# Designing a nanobody against a FimD/PapC C-terminal domain

The target was a FimD/PapC C-terminal domain-containing protein from Citrobacter freundii, possibly a single domain of it. The binder was a 113-residue nanobody.

Target sequence: MVPRDGAVVKVTFATQQGQSVFVTLRRSDNSFIPLGANILNEQGESVGAMGQAGRAFLRGIEQRGSLKVIWGSDAASYCDVSYQIPDAPAMIGKSIRLETLICQMPGAGK

Starting nanobody: EVQLVESGGGVVQPGGSLRLSCVASRIIDNLFARAWYRQTPGNQRDWLATIISFGLELYADSVKGRFTVSRDNAKNTVYLQMNSLRPEDTALYYCRDNKNGYWGQGTLVTVSS

Predicted complex (target, then binder):
Amino acid sequence: MVPRDGAVVKVTFATQQGQSVFVTLRRSDNSFIPLGANILNEQGESVGAMGQAGRAFLRGIEQRGSLKVIWGSDAASYCDVSYQIPDAPAMIGKSIRLETLICQMPGAGK
Amino acid sequence: EVQLVESGGGVVQPGGSLRLSCVASRIIDNLFARAWYRQTPGNQRDWLATIISFGLELYADSVKGRFTVSRDNAKNTVYLQMNSLRPEDTALYYCRDNKNGYWGQGTLVTVSS
């Protein structure tokens, strides 16, 4: 998407190539992640948003890494999830599907 | 159109400190994310730190404890406080708007005795 009606920033040196995946995310405290929660990679770049039923479509992610899922303004309004795309991933149509992942709330397991 | 302008670079001795500033030309989506990267000749840009929503801070392991990102929303400015600088911190430092993908022009930091 072009971000406005003007110039396009050329950022090809640090390539943001990656894969597109469907994933289901659940919070470690068994509550739902709010619809529309922003999903960020380890650098704080948006790679998707939470859809219905805990499902998200992620774009431009690495083979493995961590995501931060954010839905509010305080320390209780985010969670972190680790992921790895398998060598032979399951497919849904033309997109990779990951198994359900647990998004760890801050302070979980203390 | 948003322009990002970095400033505050310069020459500093090892162990010294600098504070970089990144000013955006207008306030748009200040509640999302601003990030700092750096680049040395012949290498890709390395992510350093991001400040997102309400001041939540993310850091690369290589700079944790030495660099601090902060924000002044009234001035539409994000800062990078760099302490305990080392020669390997010599680089061109860039600010980025991580929601829209805008980059600044960079500010040079040289750490040399």

The target site comprised strand residues Asn38, Leu40, Lys68, Ile70 and Tyr78, and two loops, Asn41 to Ser46 and Trp71 to Ser73. All structures and effects described here were computed, and none was measured.

Numbering is sequential along each chain, without an antibody numbering scheme, and residues are the nanobody's unless assigned to the target. The starting design served as the first lead.

## Trial 1: Leu56Tyr/Tyr102Ser

Modelling Leu56Tyr/Tyr102Ser suggested poorer binding. Leu56, in CDR2, had rested against target Lys68, whereas Tyr102, in CDR3, had no stable contact. The variant could not be placed reliably, leaving the cause unknown.

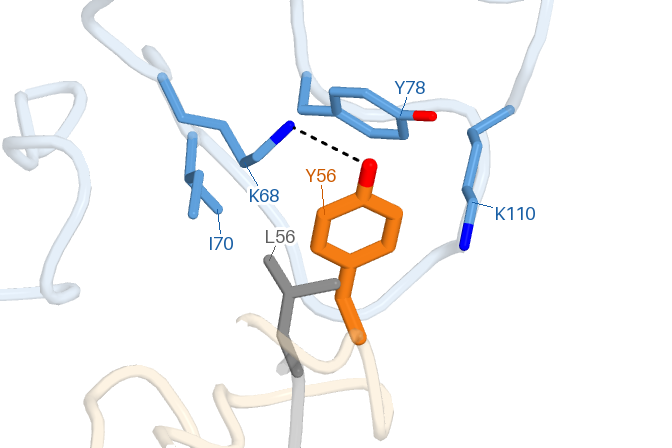
Leu56Tyr near target Lys68, Ile70 and Tyr78, with the old side chain gray, the new one orange and target residues blue. Dashes in these pictures mark polar contacts in a single prediction; the discussion ignores those that don't recur across predictions.

## Trial 2: Ile52Asn/Leu58Trp/Asn98Thr/Tyr102Ser

Predicted binding for Ile52Asn/Leu58Trp/Asn98Thr/Tyr102Ser was weaker than for the current lead. Ile52 had covered target Leu40 and Ile70, Leu58 had grazed the site, and Asn98 had lain against target Glu45. No dependable pose emerged, but polar asparagine may have suited that hydrophobic pair poorly.

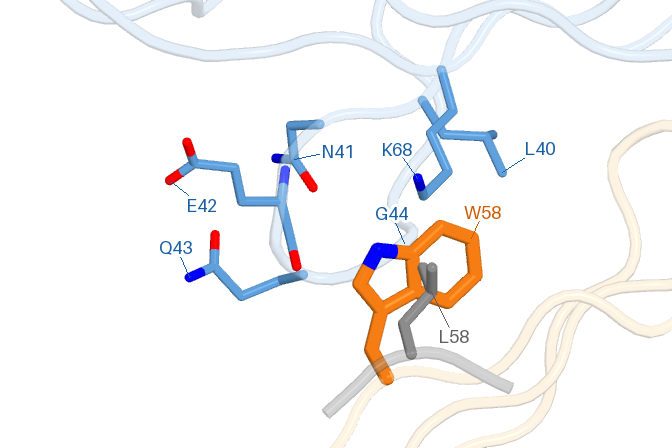
Leu58Trp near target Glu42, Gly44 and Lys68.

## Trial 3: Ile52Lys/Leu56Ile/Gly101Tyr

The model indicated that Ile52Lys/Leu56Ile/Gly101Tyr weakened the interface. Gly101 had made no lasting contact, and the variant's placement was uncertain. Lysine at 52 would bring a charge to the hydrophobic patch, near target Lys68, a plausible liability.

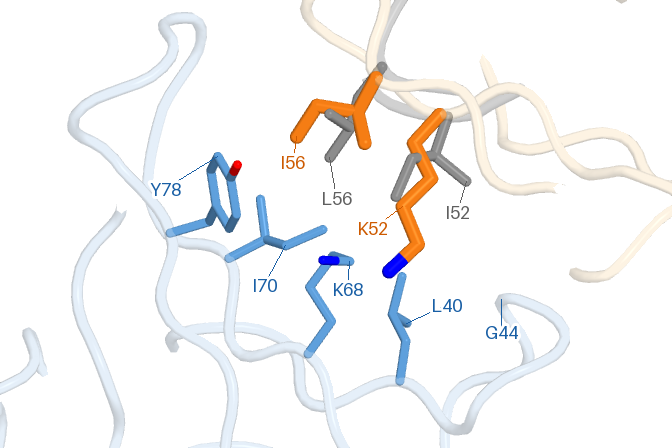
Ile52Lys/Leu56Ile overlaid on the earlier pose, near target Leu40, Lys68 and Ile70.

## Trial 4: Leu56Gln/Gly101Gln

Predicted binding under Leu56Gln/Gly101Gln was preserved. The pose shifted, and Gln56 hydrogen-bonded to target Lys68 where leucine had packed, perhaps an even exchange. Gln101 found no partner. The current lead was kept.

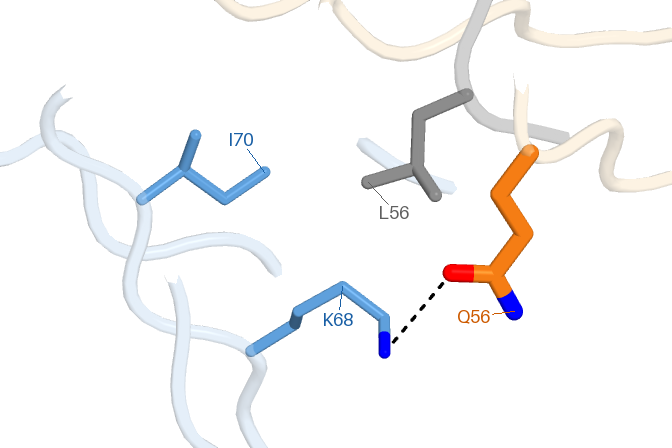
Leu56Gln near target Lys68 and Ile70.

## Trial 5: Thr50Gln/Phe54Ile/Asn100Arg

With Thr50Gln/Phe54Ile/Asn100Arg, the nanobody was predicted to grip less well. Thr50 had hydrogen-bonded to the backbone of target Gln43, Phe54 had brushed target Ser73, and Asn100 had no steady partner. Glutamine might not reproduce threonine's short-reaching bond, though no reliable pose was available to check.

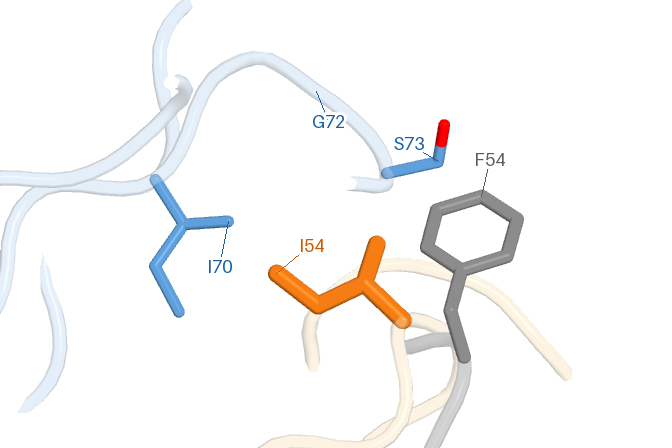
Phe54Ile overlaid on the earlier pose, near target Ile70, Gly72 and Ser73.

## Trial 6: Thr50His/Phe54Gln

Modelling Thr50His/Phe54Gln pointed to poorer binding, with the complex ill-defined. Removing the Thr50 hydroxyl was again a possible cause, but position 54 had also changed both times.

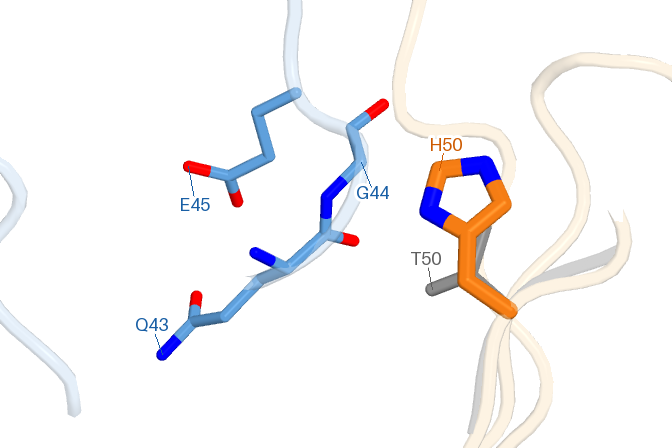
Thr50His overlaid on the earlier pose, near target Gln43, Gly44 and Glu45.

## Trial 7: Ala33Ser/Phe54Leu/Leu58Asp

Computed binding for Ala33Ser/Phe54Leu/Leu58Asp fell below the current lead's. All three original residues, including Ala33 of CDR1 beside target Gly44, had touched only lightly. The pose was unresolved, but Asp58 may have been repelled by target Glu42.

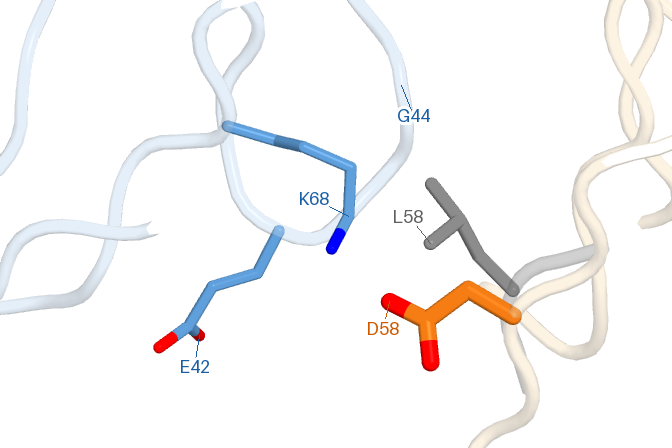
Leu58Asp overlaid on the earlier pose, near target Glu42, Gly44 and Lys68.

## Trial 8: Phe54Asn/Lys99Gln

The model indicated that Phe54Asn/Lys99Gln strengthened the interface. The small, polar Asn54 settled against target Ser73, which phenylalanine had only brushed. Gln99 hydrogen-bonded to target Asn38, a natural pairing of amides, where lysine had lacked a partner. Leu56 also reached target Tyr78, and Asn98 formed a backbone-to-backbone hydrogen bond with target Ser46. Either change could have driven the gain, and both entered the current lead.

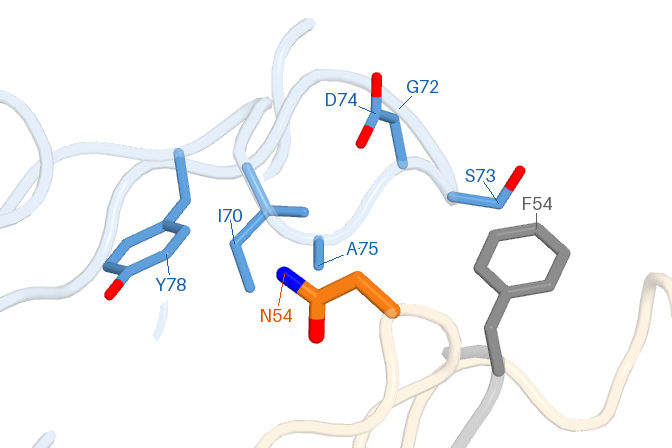
Phe54Asn near target Gly72, Ser73 and Asp74.

## Trial 9: Ser53Asp/Asn54Arg/Leu58Glu

Predicted binding under Ser53Asp/Asn54Arg/Leu58Glu was severely impaired, and no credible pose was found. Charges replaced two neutral residues beside target Ser73 and a leucine near target Glu42. Like Asp58, Glu58 may have met electrostatic repulsion.

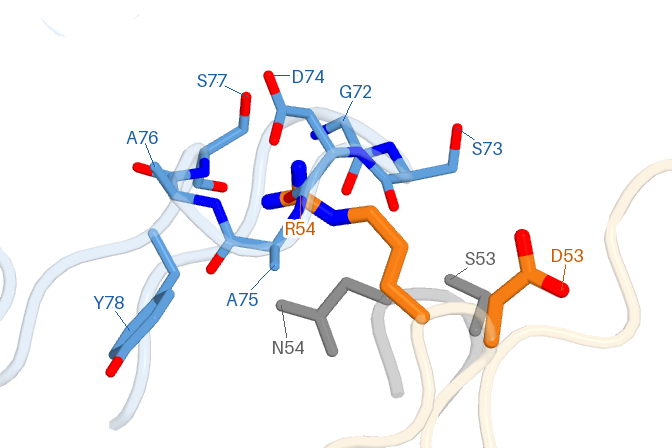
Ser53Asp/Asn54Arg overlaid on the earlier pose, near target Ser73 and Asp74.

## Trial 10: Thr50Ile/Arg96Lys/Asn98Met/Gln99Tyr

With Thr50Ile/Arg96Lys/Asn98Met/Gln99Tyr, the predicted grip was far worse. In the current lead, Arg96 formed a salt bridge with target Glu45, while Asn98 hydrogen-bonded to the backbone of target Gln43 and Gly44. Thr50 and Gln99 supplied further hydrogen bonds. Disturbing this whole polar network probably explained why the variant lacked a settled pose.

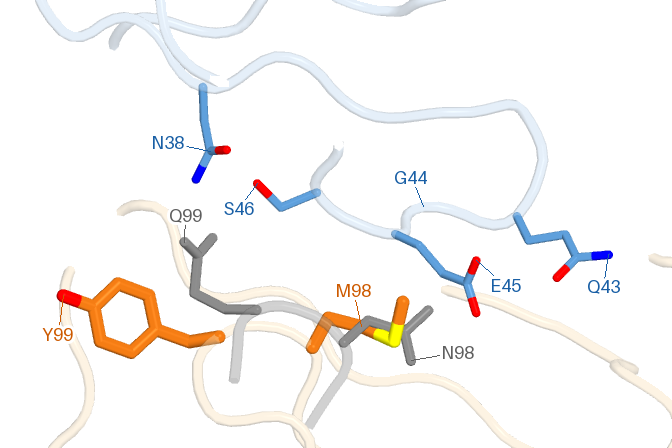
Asn98Met/Gln99Tyr overlaid on the earlier pose, near target Asn38 and Gln43 to Ser46.

## Trial 11: Phe32Thr/Thr50Tyr/Leu58Asn/Asn98Thr

Modelling Phe32Thr/Thr50Tyr/Leu58Asn/Asn98Thr suggested essentially unchanged binding. Thr32 lost phenylalanine's packing on target Asn38, Leu40 and Ile70. In a shifted pose, Tyr50 lay along target Glu42 to Gly44, while Asn58 and Thr98 hydrogen-bonded to the backbone of target Glu42 and Gly44, respectively. Leu31 gained contacts with target Asn38, Trp71 and Gly72. The gains apparently offset the losses, showing that Thr50 was replaceable in this setting. The current lead stayed.

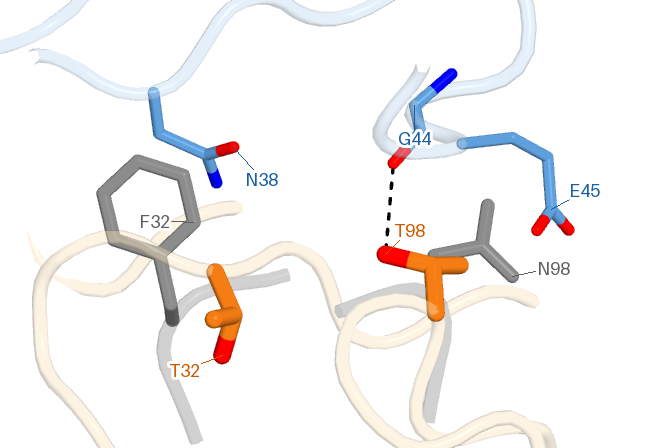
Phe32Thr/Asn98Thr near target Asn38, Gly44 and Glu45, with the earlier nanobody overlaid on the new pose.

## Trial 12: Thr50Ala/Asn54Asp/Leu56Phe/Arg96Tyr

Predicted binding for Thr50Ala/Asn54Asp/Leu56Phe/Arg96Tyr was far below the current lead's, with no trustworthy pose. Ala50 could not supply threonine's hydrogen bond, nor Tyr96 the salt bridge. Added charge beside target Ser73 and bulk near target Lys68 and Tyr78 may also have contributed.

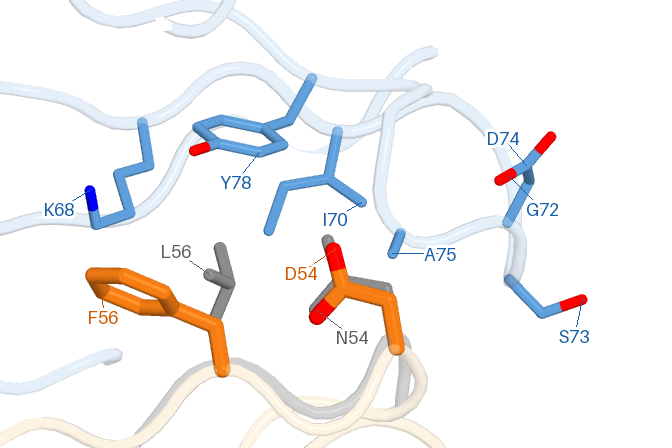
Asn54Asp/Leu56Phe overlaid on the earlier pose, near target Lys68, Ser73 and Tyr78.

## Trial 13: Phe32His/Asn54Pro/Glu57Thr

The model indicated that Phe32His/Asn54Pro/Glu57Thr weakened the interface. His32 lost phenylalanine's packing, Pro54 left target Ser73, and position 57 remained unengaged. The bond between the backbones of Asn98 and target Ser46 also disappeared. Proline's restricted backbone may have distorted CDR2.

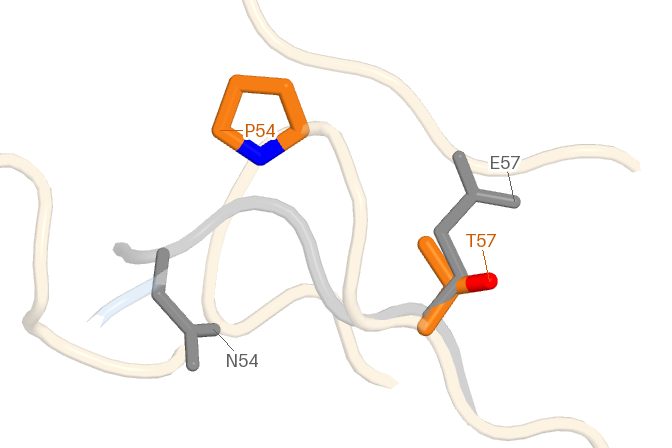
Asn54Pro/Glu57Thr, with the earlier nanobody overlaid on the new pose and no target residue close enough to be drawn.

## Trial 14: Ala33Pro/Arg34Ile/Gly55Arg

Predicted binding under Ala33Pro/Arg34Ile/Gly55Arg was greatly improved. Pro33 lightly touched target Asn38 and Leu40 as well as Gly44, while positions 34 and 55 had no stable contact before or after. Elsewhere, Leu31 gained packing on target Gly72, Leu56 reached target Ile70, and Gln99 hydrogen-bonded to target Ser46, although Phe32 lost its packing. These contacts hardly explained so large a gain; the loops may have adopted a more suitable shape. All three changes were carried forward.

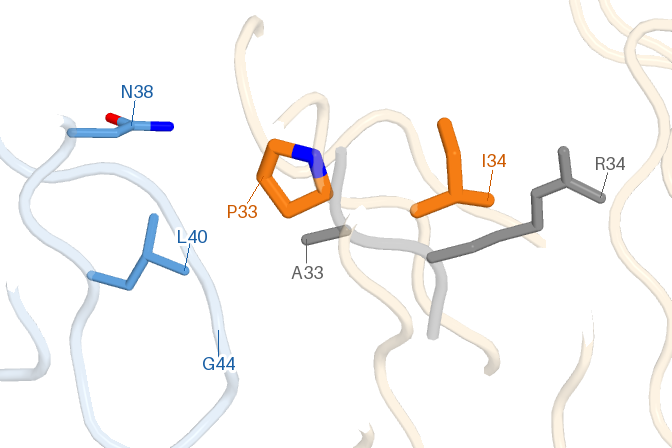
Ala33Pro/Arg34Ile near target Asn38, Leu40 and Gly44.

## Trial 15: Ile28Leu/Leu31Ile/Phe32His/Ser53Thr

With Ile28Leu/Leu31Ile/Phe32His/Ser53Thr, the nanobody was predicted to grip better. Leu31 had contacted target Ile70 to Gly72, whereas Ile31 lay on target Gly72 and Ser73. Thr53, one methyl group larger than serine, also gained packing on target Ser73, although Leu56 left target Ile70. Positions 28 and 32 remained unengaged, so His32, unlike in trial 13, had no packing to lose. A closer fit around target Ser73 possibly accounted for the gain, and this variant became the current lead.

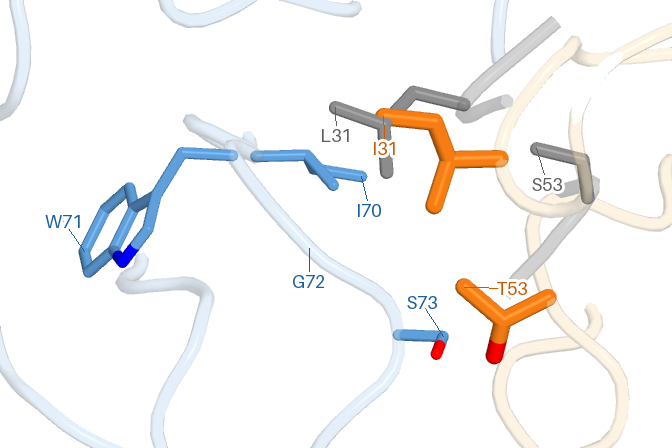
Leu31Ile/Ser53Thr near target Ile70 to Ser73.

## Trial 16: Arg96Asn/Asn98Lys/Gln99Tyr

Modelling Arg96Asn/Asn98Lys/Gln99Tyr suggested much poorer binding. The pose shifted, and Lys98 took over the salt bridge to target Glu45 from position 96. However, Asn98's bonds to the target backbone vanished, as did Gln99's to target Asn38 and Ser46 and Thr50's packing on target Gly44. A relocated charge pair apparently could not replace that network.

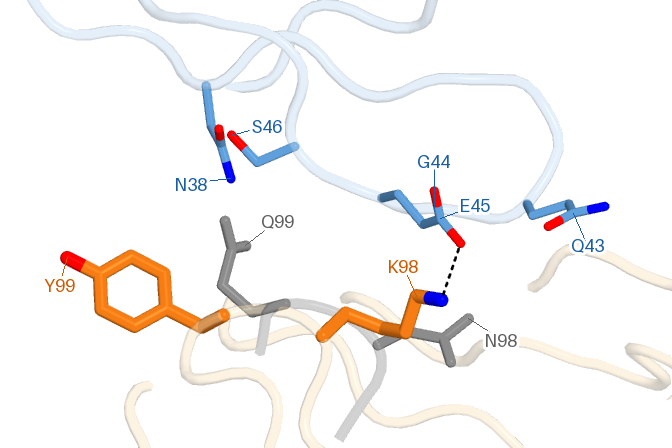
Asn98Lys/Gln99Tyr near target Asn38 and Gln43 to Ser46.

## The final design

The best design came from trial 15 and also carried the changes from trials 8 and 14. Its interface was confidently modelled, and its predicted binding far exceeded the starting design's.

Final nanobody: EVQLVESGGGVVQPGGSLRLSCVASRILDNIHPIAWYRQTPGNQRDWLATIITNRLELYADSVKGRFTVSRDNAKNTVYLQMNSLRPEDTALYYCRDNQNGYWGQGTLVTVSS

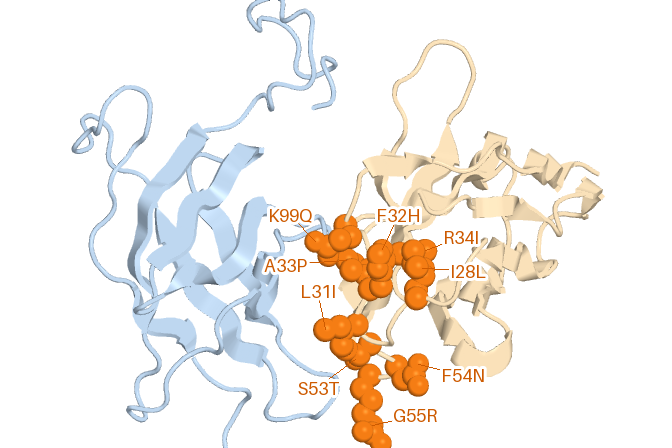
The final complex, with the target pale blue, the nanobody pale orange and side chains that differ from the start as orange spheres.

## What the target wants from a binder

The predictions favored a polar network along target Gln43 to Ser46. Arg96 paired with target Glu45, compact Asn98 bonded to the loop's backbone, and Gln99 bridged target Asn38 and Ser46. Thr50 and framework Trp47 added hydrogen bonds to the backbone of target Gln43, and Leu58 packed on that residue.

They also favored nonpolar side chains over the strands: Ile52 on target Leu40 and Ile70, Pro33 on target Leu40, and Leu56 on target Tyr78, although a Gln56 variant was tolerated. Modest, uncharged residues suited target Gly72 and Ser73, where Ile31 and Thr53 packed and Asn30 hydrogen-bonded.

Predicted binding fell in every variant that replaced Arg96 or Gln99, made position 52 polar, put an acid at 58, or placed a charge at 53 or 54. These are the changes to avoid, though each was tested only alongside others.